# Designing a minibinder for a BsuBI/PstI restriction endonuclease domain-containing protein

The target is a bacterial BsuBI/PstI restriction endonuclease domain-containing protein.

Target sequence: MVSIHLAKRRCIRLPRNDGNFLLKAVLEEFCPRFVPDGVVVYIGDGGKKFRHFDAAYLRNLGVAVEEHGKMPDVVAHFTDKNWLVLIEAVTSHGPVNPKRLTELKALFASSKAGLVFVTAFLNRRGLLKYLADIAWETEVWVADAPDHMIHFNAKRFLGPY

Starting binder sequence: RLIIIDVEAYQDEETGEIRFKVSIKGKELKGVTLEELLEIFDEIFKKTSNSEEEIDAIFDSFKKHLKEQ

Structure prediction before any mutation:
Amino acid sequence: MVSIHLAKRRCIRLPRNDGNFLLKAVLEEFCPRFVPDGVVVYIGDGGKKFRHFDAAYLRNLGVAVEEHGKMPDVVAHFTDKNWLVLIEAVTSHGPVNPKRLTELKALFASSKAGLVFVTAFLNRRGLLKYLADIAWETEVWVADAPDHMIHFNAKRFLGPY
Amino acid sequence: RLIIIDVEAYQDEETGEIRFKVSIKGKELKGVTLEELLEIFDEIFKKTSNSEEEIDAIFDSFKKHLKEQ
Repeated sequence: MVSIHLAKRRCIRLPRNDGNFLLKAVLEEFCPRFVPDGVVVYIGDGGKKFRHFDAAYLRNLGVAVEEHGKMPDVVAHFTDKNWLVLIEAVTSHGPVNPKRLTELKALFASSKAGLVFVTAFLNRRGLLKYLADIAWETEVWVADAPDHMIHFNAKRFLGPY
Repeated sequence: RLIIIDVEAYQDEETGEIRFKVSIKGKELKGVTLEELLEIFDEIFKKTSNSEEEIDAIFDSFKKHLKEQ
């Protein structure tokens, strides 16, 4: 079993596999670093259900979840900046590629919070495999180097940004 | 200590090809091809963290390599 420690001393225990190791890293390493004092409002189960979902919290930000199979793996609210940080863990879903970015923007279209899109990998091998697929104006995080974040910035002549 | 790696795509005025600019804390590499970008990331992400001196060495190594191309 993998133990995942959330804010306020909550603990979730999950089977040992790469998806759950990466989920653990996102919640215990990424969120404290890049979403400090944030609120985790959604955790998917990698399928059509969820492990954690604060429906009232998301509805207050203008987001109504109707299809859990289309949700990102983790949603965290960065309260200081009023951002919803949408995180795909690349063992249960593919990266935030251009098609997925469009889908997530549609799912969160009514959000009162700004949207930040993150692709998370366990290690650099995942990053190198999918690098060309990653959508611009999104972020990439590699759990093996938890202090680093890659911002993919687009120039206007390649498209609007 | 958090490190933000900025990657920007642009069209090279001389060749017309897509190239990348990679920036960390005011240091940058320009004219980077996709293959070179993969090599830079392979080097950066070999370690769990990098000091400022390590980033400088990585950038210096790739600047020399780019000039030789």

Every structure here is a prediction, and every statement about binding is computed from those models rather than measured.

## The binder's first helix and first strand

The first trial combines Q11Y and L34P, and the variant is expected to be a much weaker binder than the starting design. Binder position 11 has no consistent target contact as either residue. Position 34, in the first helix, goes from grazing the target's Ala132 to grazing Leu131. Meanwhile, the binder's Val7 and Phe20 lose the target's Trp136, and its Phe41 loses Leu131. Proline lacks the amide hydrogen that helices use, so it may disturb this nonpolar face, although the trial cannot separate the two mutations.

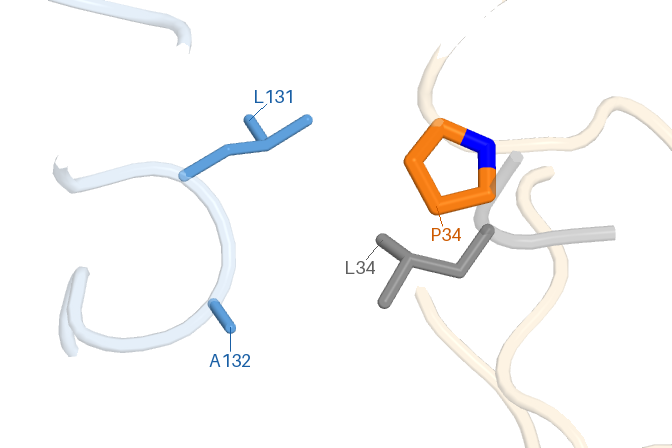
L34P beside the target's Leu131 and Ala132, with the old side chain gray, the new one orange and target residues blue. In every panel, a dashed line is a polar contact in that particular model; some don't hold up in repeat predictions, and the text doesn't count them.

With F45L, the design is expected to be a stronger binder. The binder's Phe45, late in the first helix, lies against the target's Arg124, Leu127, Val142, Ala145, His148 and Ile150. Leucine keeps only Arg124, Ala145 and His148, but the binder's Ile5 now reaches His148 and its Phe41 reaches Leu128. The smaller side chain probably lets its neighbors settle more comfortably. This variant becomes the parent sequence.

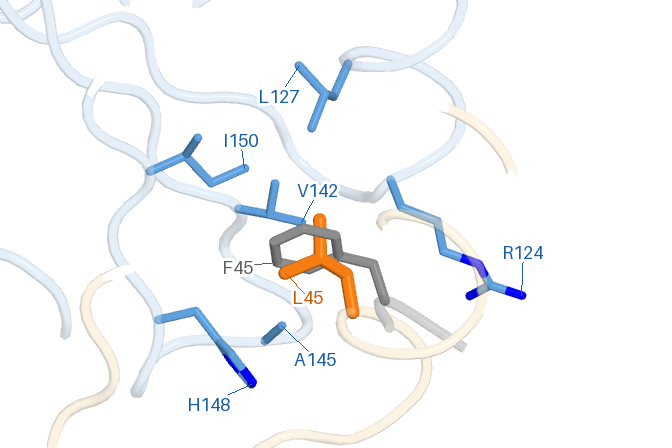
F45L among the target's Arg124, Leu127, Val142, Ala145, His148 and Ile150.

Next come I3K and Y10M, which together are expected to make a much weaker binder. The binder's Ile3 belongs to the first strand, hydrogen-bonding backbone to backbone with the target's Asp147 and Met149 while resting against His148. Lysine preserves all of this, and binder position 10 stays clear of the target. Elsewhere, the binder's Val7 loses the target's Phe152 and its Phe41 loses Leu128. Either mutation could be responsible.

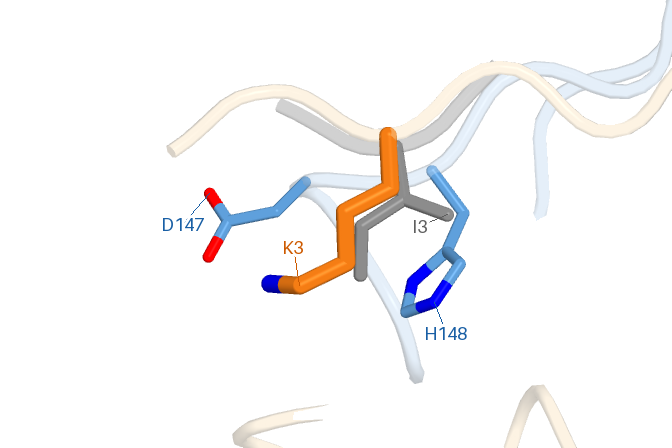
I3K next to the target's Asp147 and His148.

F41L is expected to leave binding about the same, so the parent sequence stays. From the first helix, the binder's Phe41 covers a hydrophobic patch formed by the target's Leu127, Leu128, Leu131, Ile150 and Phe152. Leucine retains only Leu131, while the binder's Ile4 picks up the target's His151 and its Asp42 picks up Leu128. A smaller nonpolar residue seems tolerable here, perhaps because the surrounding contacts adjust.

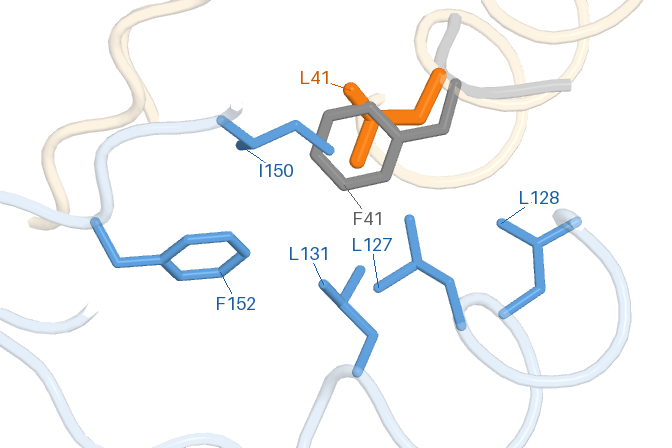
F41L with the target's Leu127, Leu128, Leu131, Ile150 and Phe152.

## The loop and the sheet edge

The trial of T48P with S61E yields what is expected to be a stronger binder. In the loop after the binder's first helix, Pro48 does what threonine did, resting on the target's Pro146 and making a backbone hydrogen bond with Asp147. Binder position 61, in the second helix, has no regular target contact before or after. Proline might stiffen the loop in a useful shape, but the contacts do not explain the gain or say which mutation supplies it. Both enter the parent sequence.

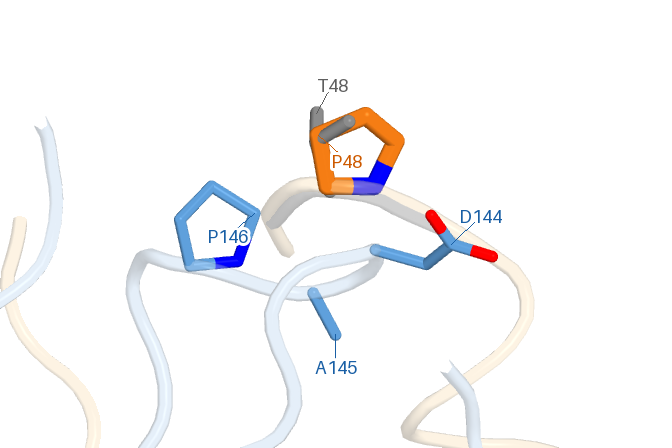
T48P near the target's Asp144, Ala145 and Pro146.

I3Y alone is expected to give a much weaker binder. Tyrosine keeps the strand's backbone bonds to the target's Asp147 and Met149, along with the His148 contact. However, the binder's Pro48 and Ser49 both lose their hydrogen bonds to Asp147. The binder's strand and loop converge on this target residue, so a side chain longer than isoleucine may crowd the junction.

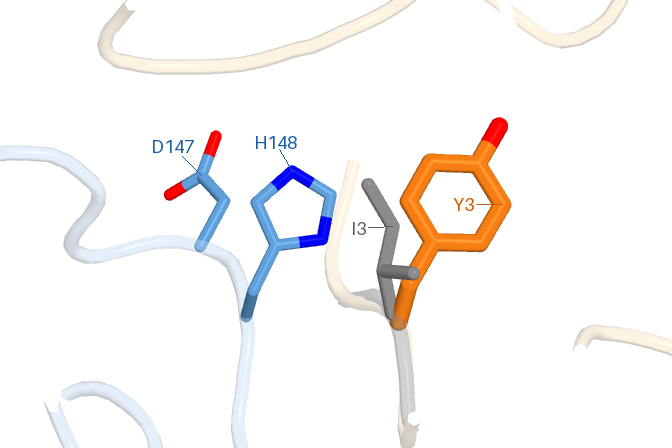
I3Y beside the target's Asp147 and His148.

A weaker binder is expected from L2M paired with L34M. Near the binder's N-terminus, Met2 meets the same target residues as leucine: Arg33, Phe34 and Asp147. In the helix, the binder's Met34 sits more firmly against the target's Leu131, and its Leu37 joins in, but its Val7 loses Phe152. Methionine's flexibility could cost more than the added contact returns, though neither mutation is tested alone.

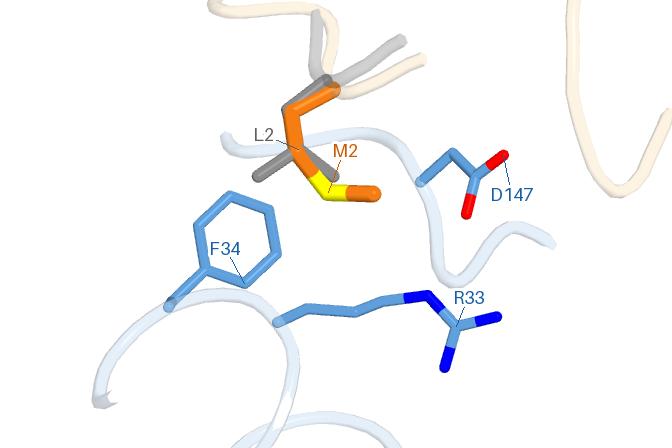
L2M against the target's Arg33, Phe34 and Asp147.

After F41W, the design is expected to be a much weaker binder. Tryptophan still reaches the target's Leu127, Leu131, Ile150 and Phe152, giving up only Leu128. That modest change hardly accounts for the outcome. Since leucine is tolerated at this binder position, a reasonable inference is that the patch accepts something smaller than phenylalanine more readily than something larger.

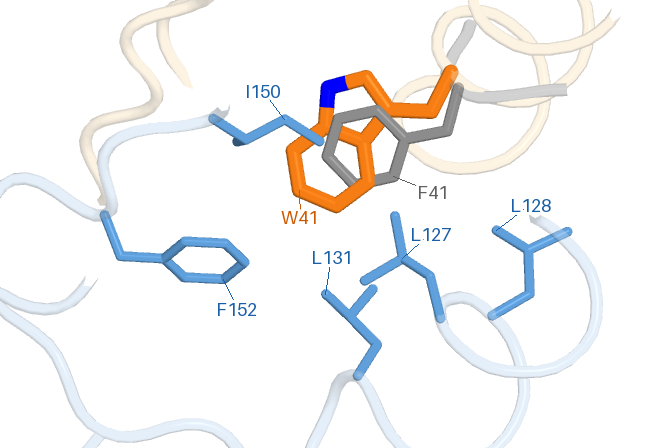
F41W with the target's Leu127, Leu128, Leu131, Ile150 and Phe152.

D6N and E8D, both in the binder's first strand, are expected to make a binder of similar strength, and neither is kept. Position 6 only skims the target's His151 as either residue. The binder's Glu8 lies against the target's Asn153 and Lys155 and forms salt bridges with Lys155 and Arg156. The shorter aspartate loses those bridges and just brushes Asn153 and Ala154. They may be worth little, as is common for charge pairs exposed to water.

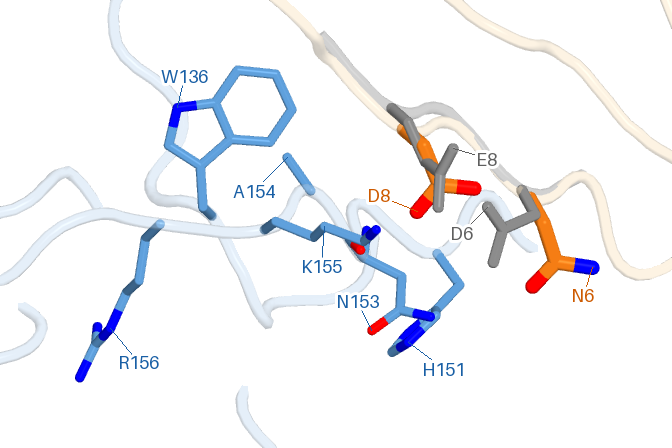
E8D and D6N near the target's Trp136, His151, Asn153, Ala154, Lys155 and Arg156.

## Where the first helix meets the loop

The I44N variant is expected to be a much weaker binder. Both side chains make only glancing contact with the target's His148, yet the binder's Val7 loses the target's Phe152 and its Ser49 loses the hydrogen bond to Asp147. Asparagine is polar and a poor helix former. The effect may therefore be indirect, with isoleucine normally supporting the binder's own fold.

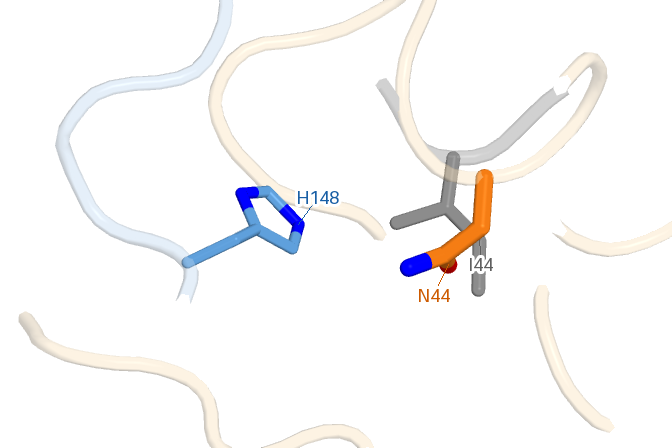
I44N beside the target's His148.

L45F restores the original residue, and the result is expected to be a much weaker binder. Phenylalanine adds the target's Leu127 and Ile150 to leucine's contacts with Arg124, Ala145 and His148, while the binder's Asp42 shifts its side-chain packing from Arg124 to Leu128. This agrees with the earlier F45L trial: touching more of the target need not mean fitting it better.

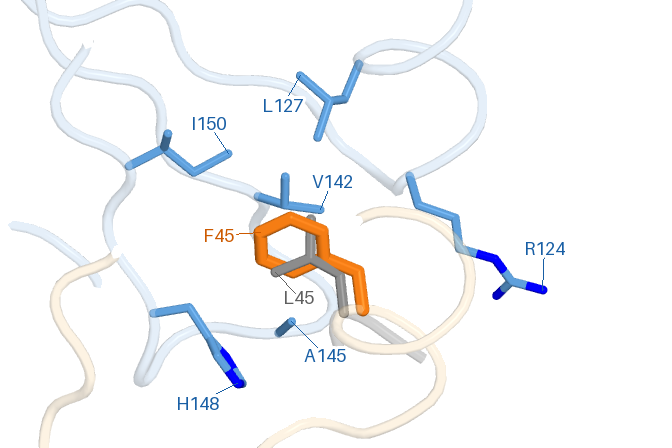
L45F among the target's Arg124, Leu127, Val142, Ala145, His148 and Ile150.

Together, K47I and S49I are expected to produce a much weaker binder. In the binder's loop, Lys47 lightly touches the target's Asp144, Ala145 and His148, and Ser49 hydrogen-bonds to Asp147. Both isoleucines merely graze His148, and the binder's Pro48 also loses its backbone bond to Asp147. Isoleucine cannot replace a serine hydroxyl, so this acidic stretch of the target probably suits a polar loop, though the blame cannot be divided.

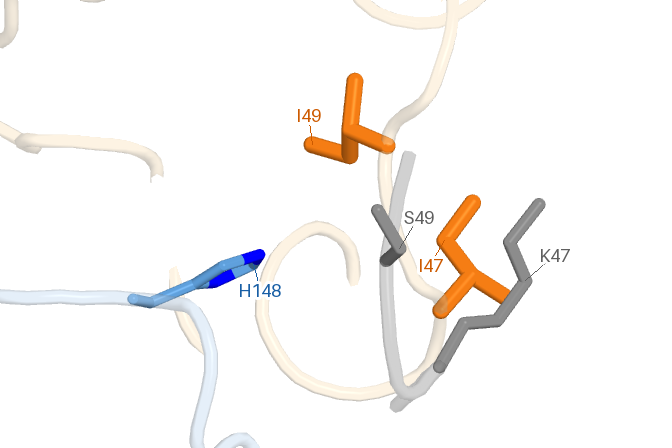
S49I and K47I near the target's His148, with the parent binder overlaid on the variant's pose.

Combining E8A with L45P is expected to give a much weaker binder. The model cannot place this variant reliably, so its contacts are unknown. Alanine removes the binder's charge facing the target's Lys155 and Arg156, and proline replaces the helical leucine facing Arg124, Ala145 and His148. Because the earlier loss of those salt bridges was tolerated, helix disruption is the likelier explanation, but it remains an inference.

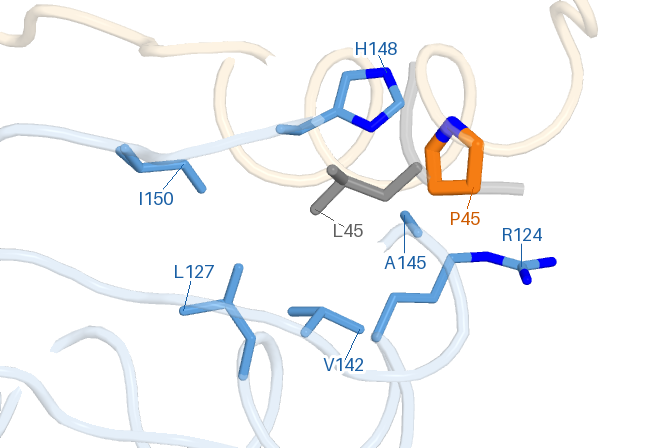
L45P overlaid on the parent's pose, near the target's Arg124, Leu127, Val142, Ala145, His148 and Ile150.

## The strand and helix contacts around the target's Leu128, His148 and His151

The next trial pairs I4H with L38R, and this design is expected to be a stronger binder. In the binder's strand, Ile4 only skims the target's Phe34 and Met149, whereas histidine lies against Phe34 and His151 and hydrogen-bonds to the latter. In the helix, Arg38 gives up leucine's contact with the target's Leu131 but keeps Leu128 and hydrogen-bonds to its backbone. The binder's Leu34 and Leu37 now cover Leu131. Both new residues combine packing with a polar bond, so either or both may help. The pair joins the parent sequence.

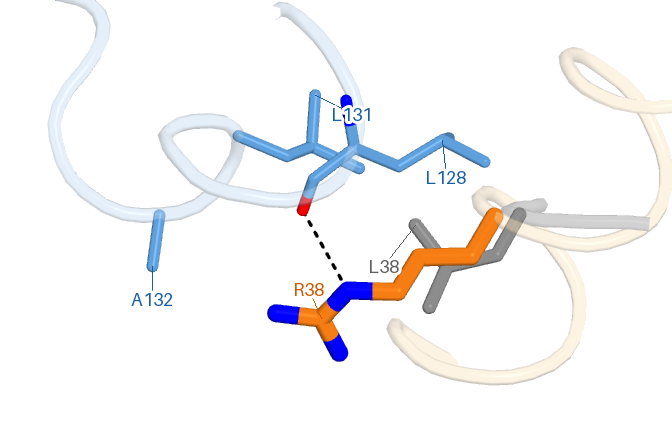
L38R beside the target's Leu128, Leu131 and Ala132.

On this parent sequence, I3Y is expected to make a weaker binder. The backbone bonds to the target's Asp147 and Met149 survive, as does the His148 contact, but the binder's Pro48 comes away from the target's Pro146. Again, tyrosine in the strand appears to unsettle the neighboring loop.

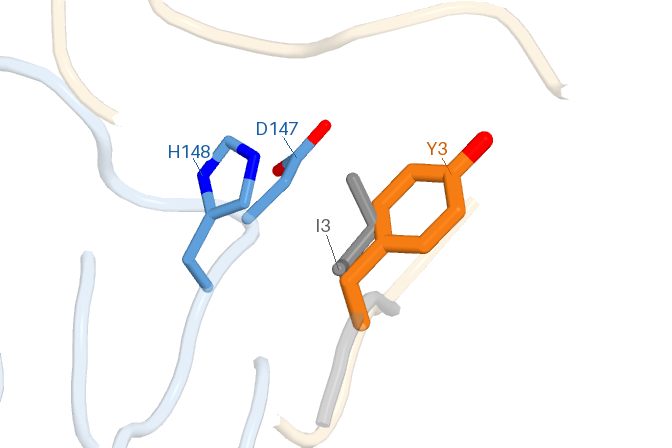
I3Y next to the target's Asp147 and His148.

When I3Y is accompanied by K46A, a weaker binder is also expected. The binder's Tyr3 keeps isoleucine's contacts. In the loop, its Lys46 rests along the target's Arg124, which the short alanine scarcely reaches. Tyrosine alone gives a similar outcome, so the trial says little about the value of the lysine.

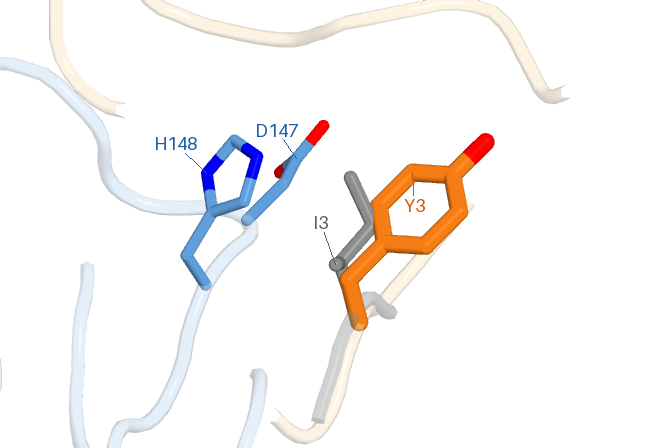
I3Y with the target's Asp147 and His148.

K47H is expected to bind about as well as the parent sequence, which is retained. Like lysine, histidine only brushes the target's Asp144, Ala145 and His148, although the binder's Pro48 loses its contact with Pro146. This loop position seems peripheral enough to accept another polar residue.

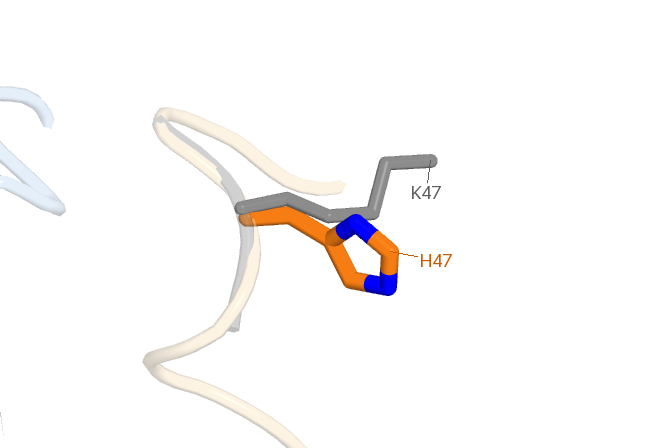
K47H, with no target residue close enough to be drawn.

For F41E, the expectation is a much weaker binder. The binder's Phe41 covers the target's Leu127, Leu131, Ile150 and Phe152. Glutamate leaves them all and hydrogen-bonds to His148, with the binder adopting a different pose. Burying a charge against nonpolar side chains is costly, which probably explains the move.

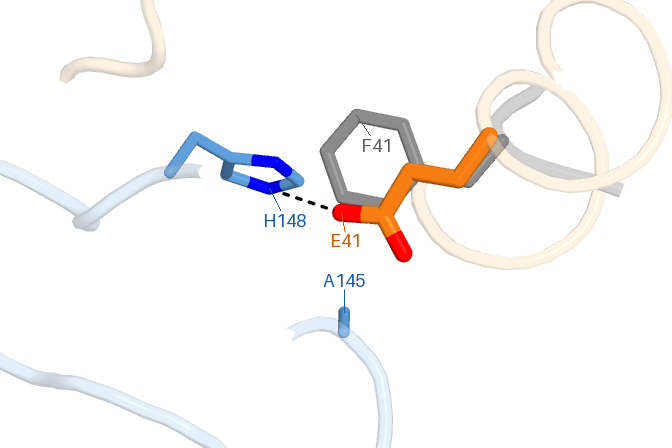
F41E near the target's Ala145 and His148, with the parent binder overlaid on the variant's pose.

I3Y together with D6E is expected to yield a weaker binder. The binder's Tyr3 again preserves the strand contacts. Its Asp6 rests against the target's Ala154, whereas the longer glutamate only grazes His151 and Asn153. The outcome resembles that of I3Y alone, so D6E offers no evident compensation.

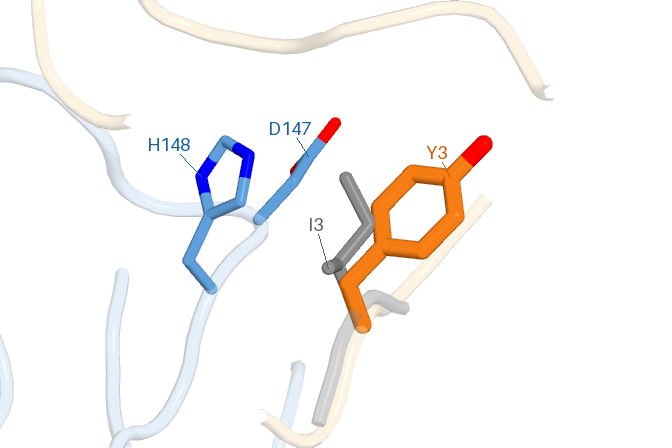
I3Y alongside the target's Asp147 and His148.

## The complete interface

The best design carries I4H, L38R, F45L, T48P and S61E. Its interface is confidently modelled, and it is expected to be a much stronger binder than the starting design.

Final binder sequence: RLIHIDVEAYQDEETGEIRFKVSIKGKELKGVTLEELREIFDEILKKPSNSEEEIDAIFDEFKKHLKEQ

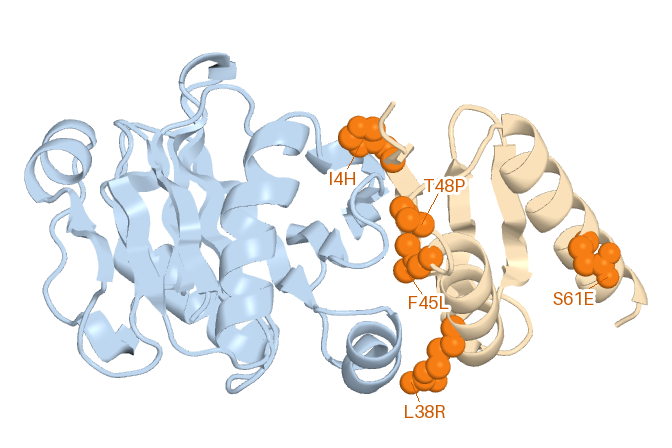
The whole final complex, with the target pale blue, the binder pale orange and side chains that differ from the start as orange spheres.

The predictions favor a binder strand that pairs with the target's backbone from Asp147 to Asn153, through the binder's Ile3, Ile5 and Val7. Position 3 does best with compact isoleucine, and tyrosine is consistently disfavored. The binder's Val7, Ala9 and Phe20 provide nonpolar cover for the target's Trp136, and its Leu2 rests against Arg33 and Phe34.

On the binder's first helix, the predictions favor hydrophobic side chains of moderate size: phenylalanine or leucine at 41, over the patch around the target's Leu131; leucine at 45, beside Arg124 and His148; and isoleucine retained at 44. The binder's His4 and Arg38 are favored as a pair, adding hydrogen bonds to the target's His151 and Leu128. In the loop, Pro48, introduced with Glu61, and the polar Ser49 engage the target's Asp147.

The changes to avoid, according to these models, are tryptophan or glutamate at binder position 41, phenylalanine at 45 and asparagine at 44. Prolines within the first helix and isoleucines in the loop also look unfavorable, though they appear only in paired mutations.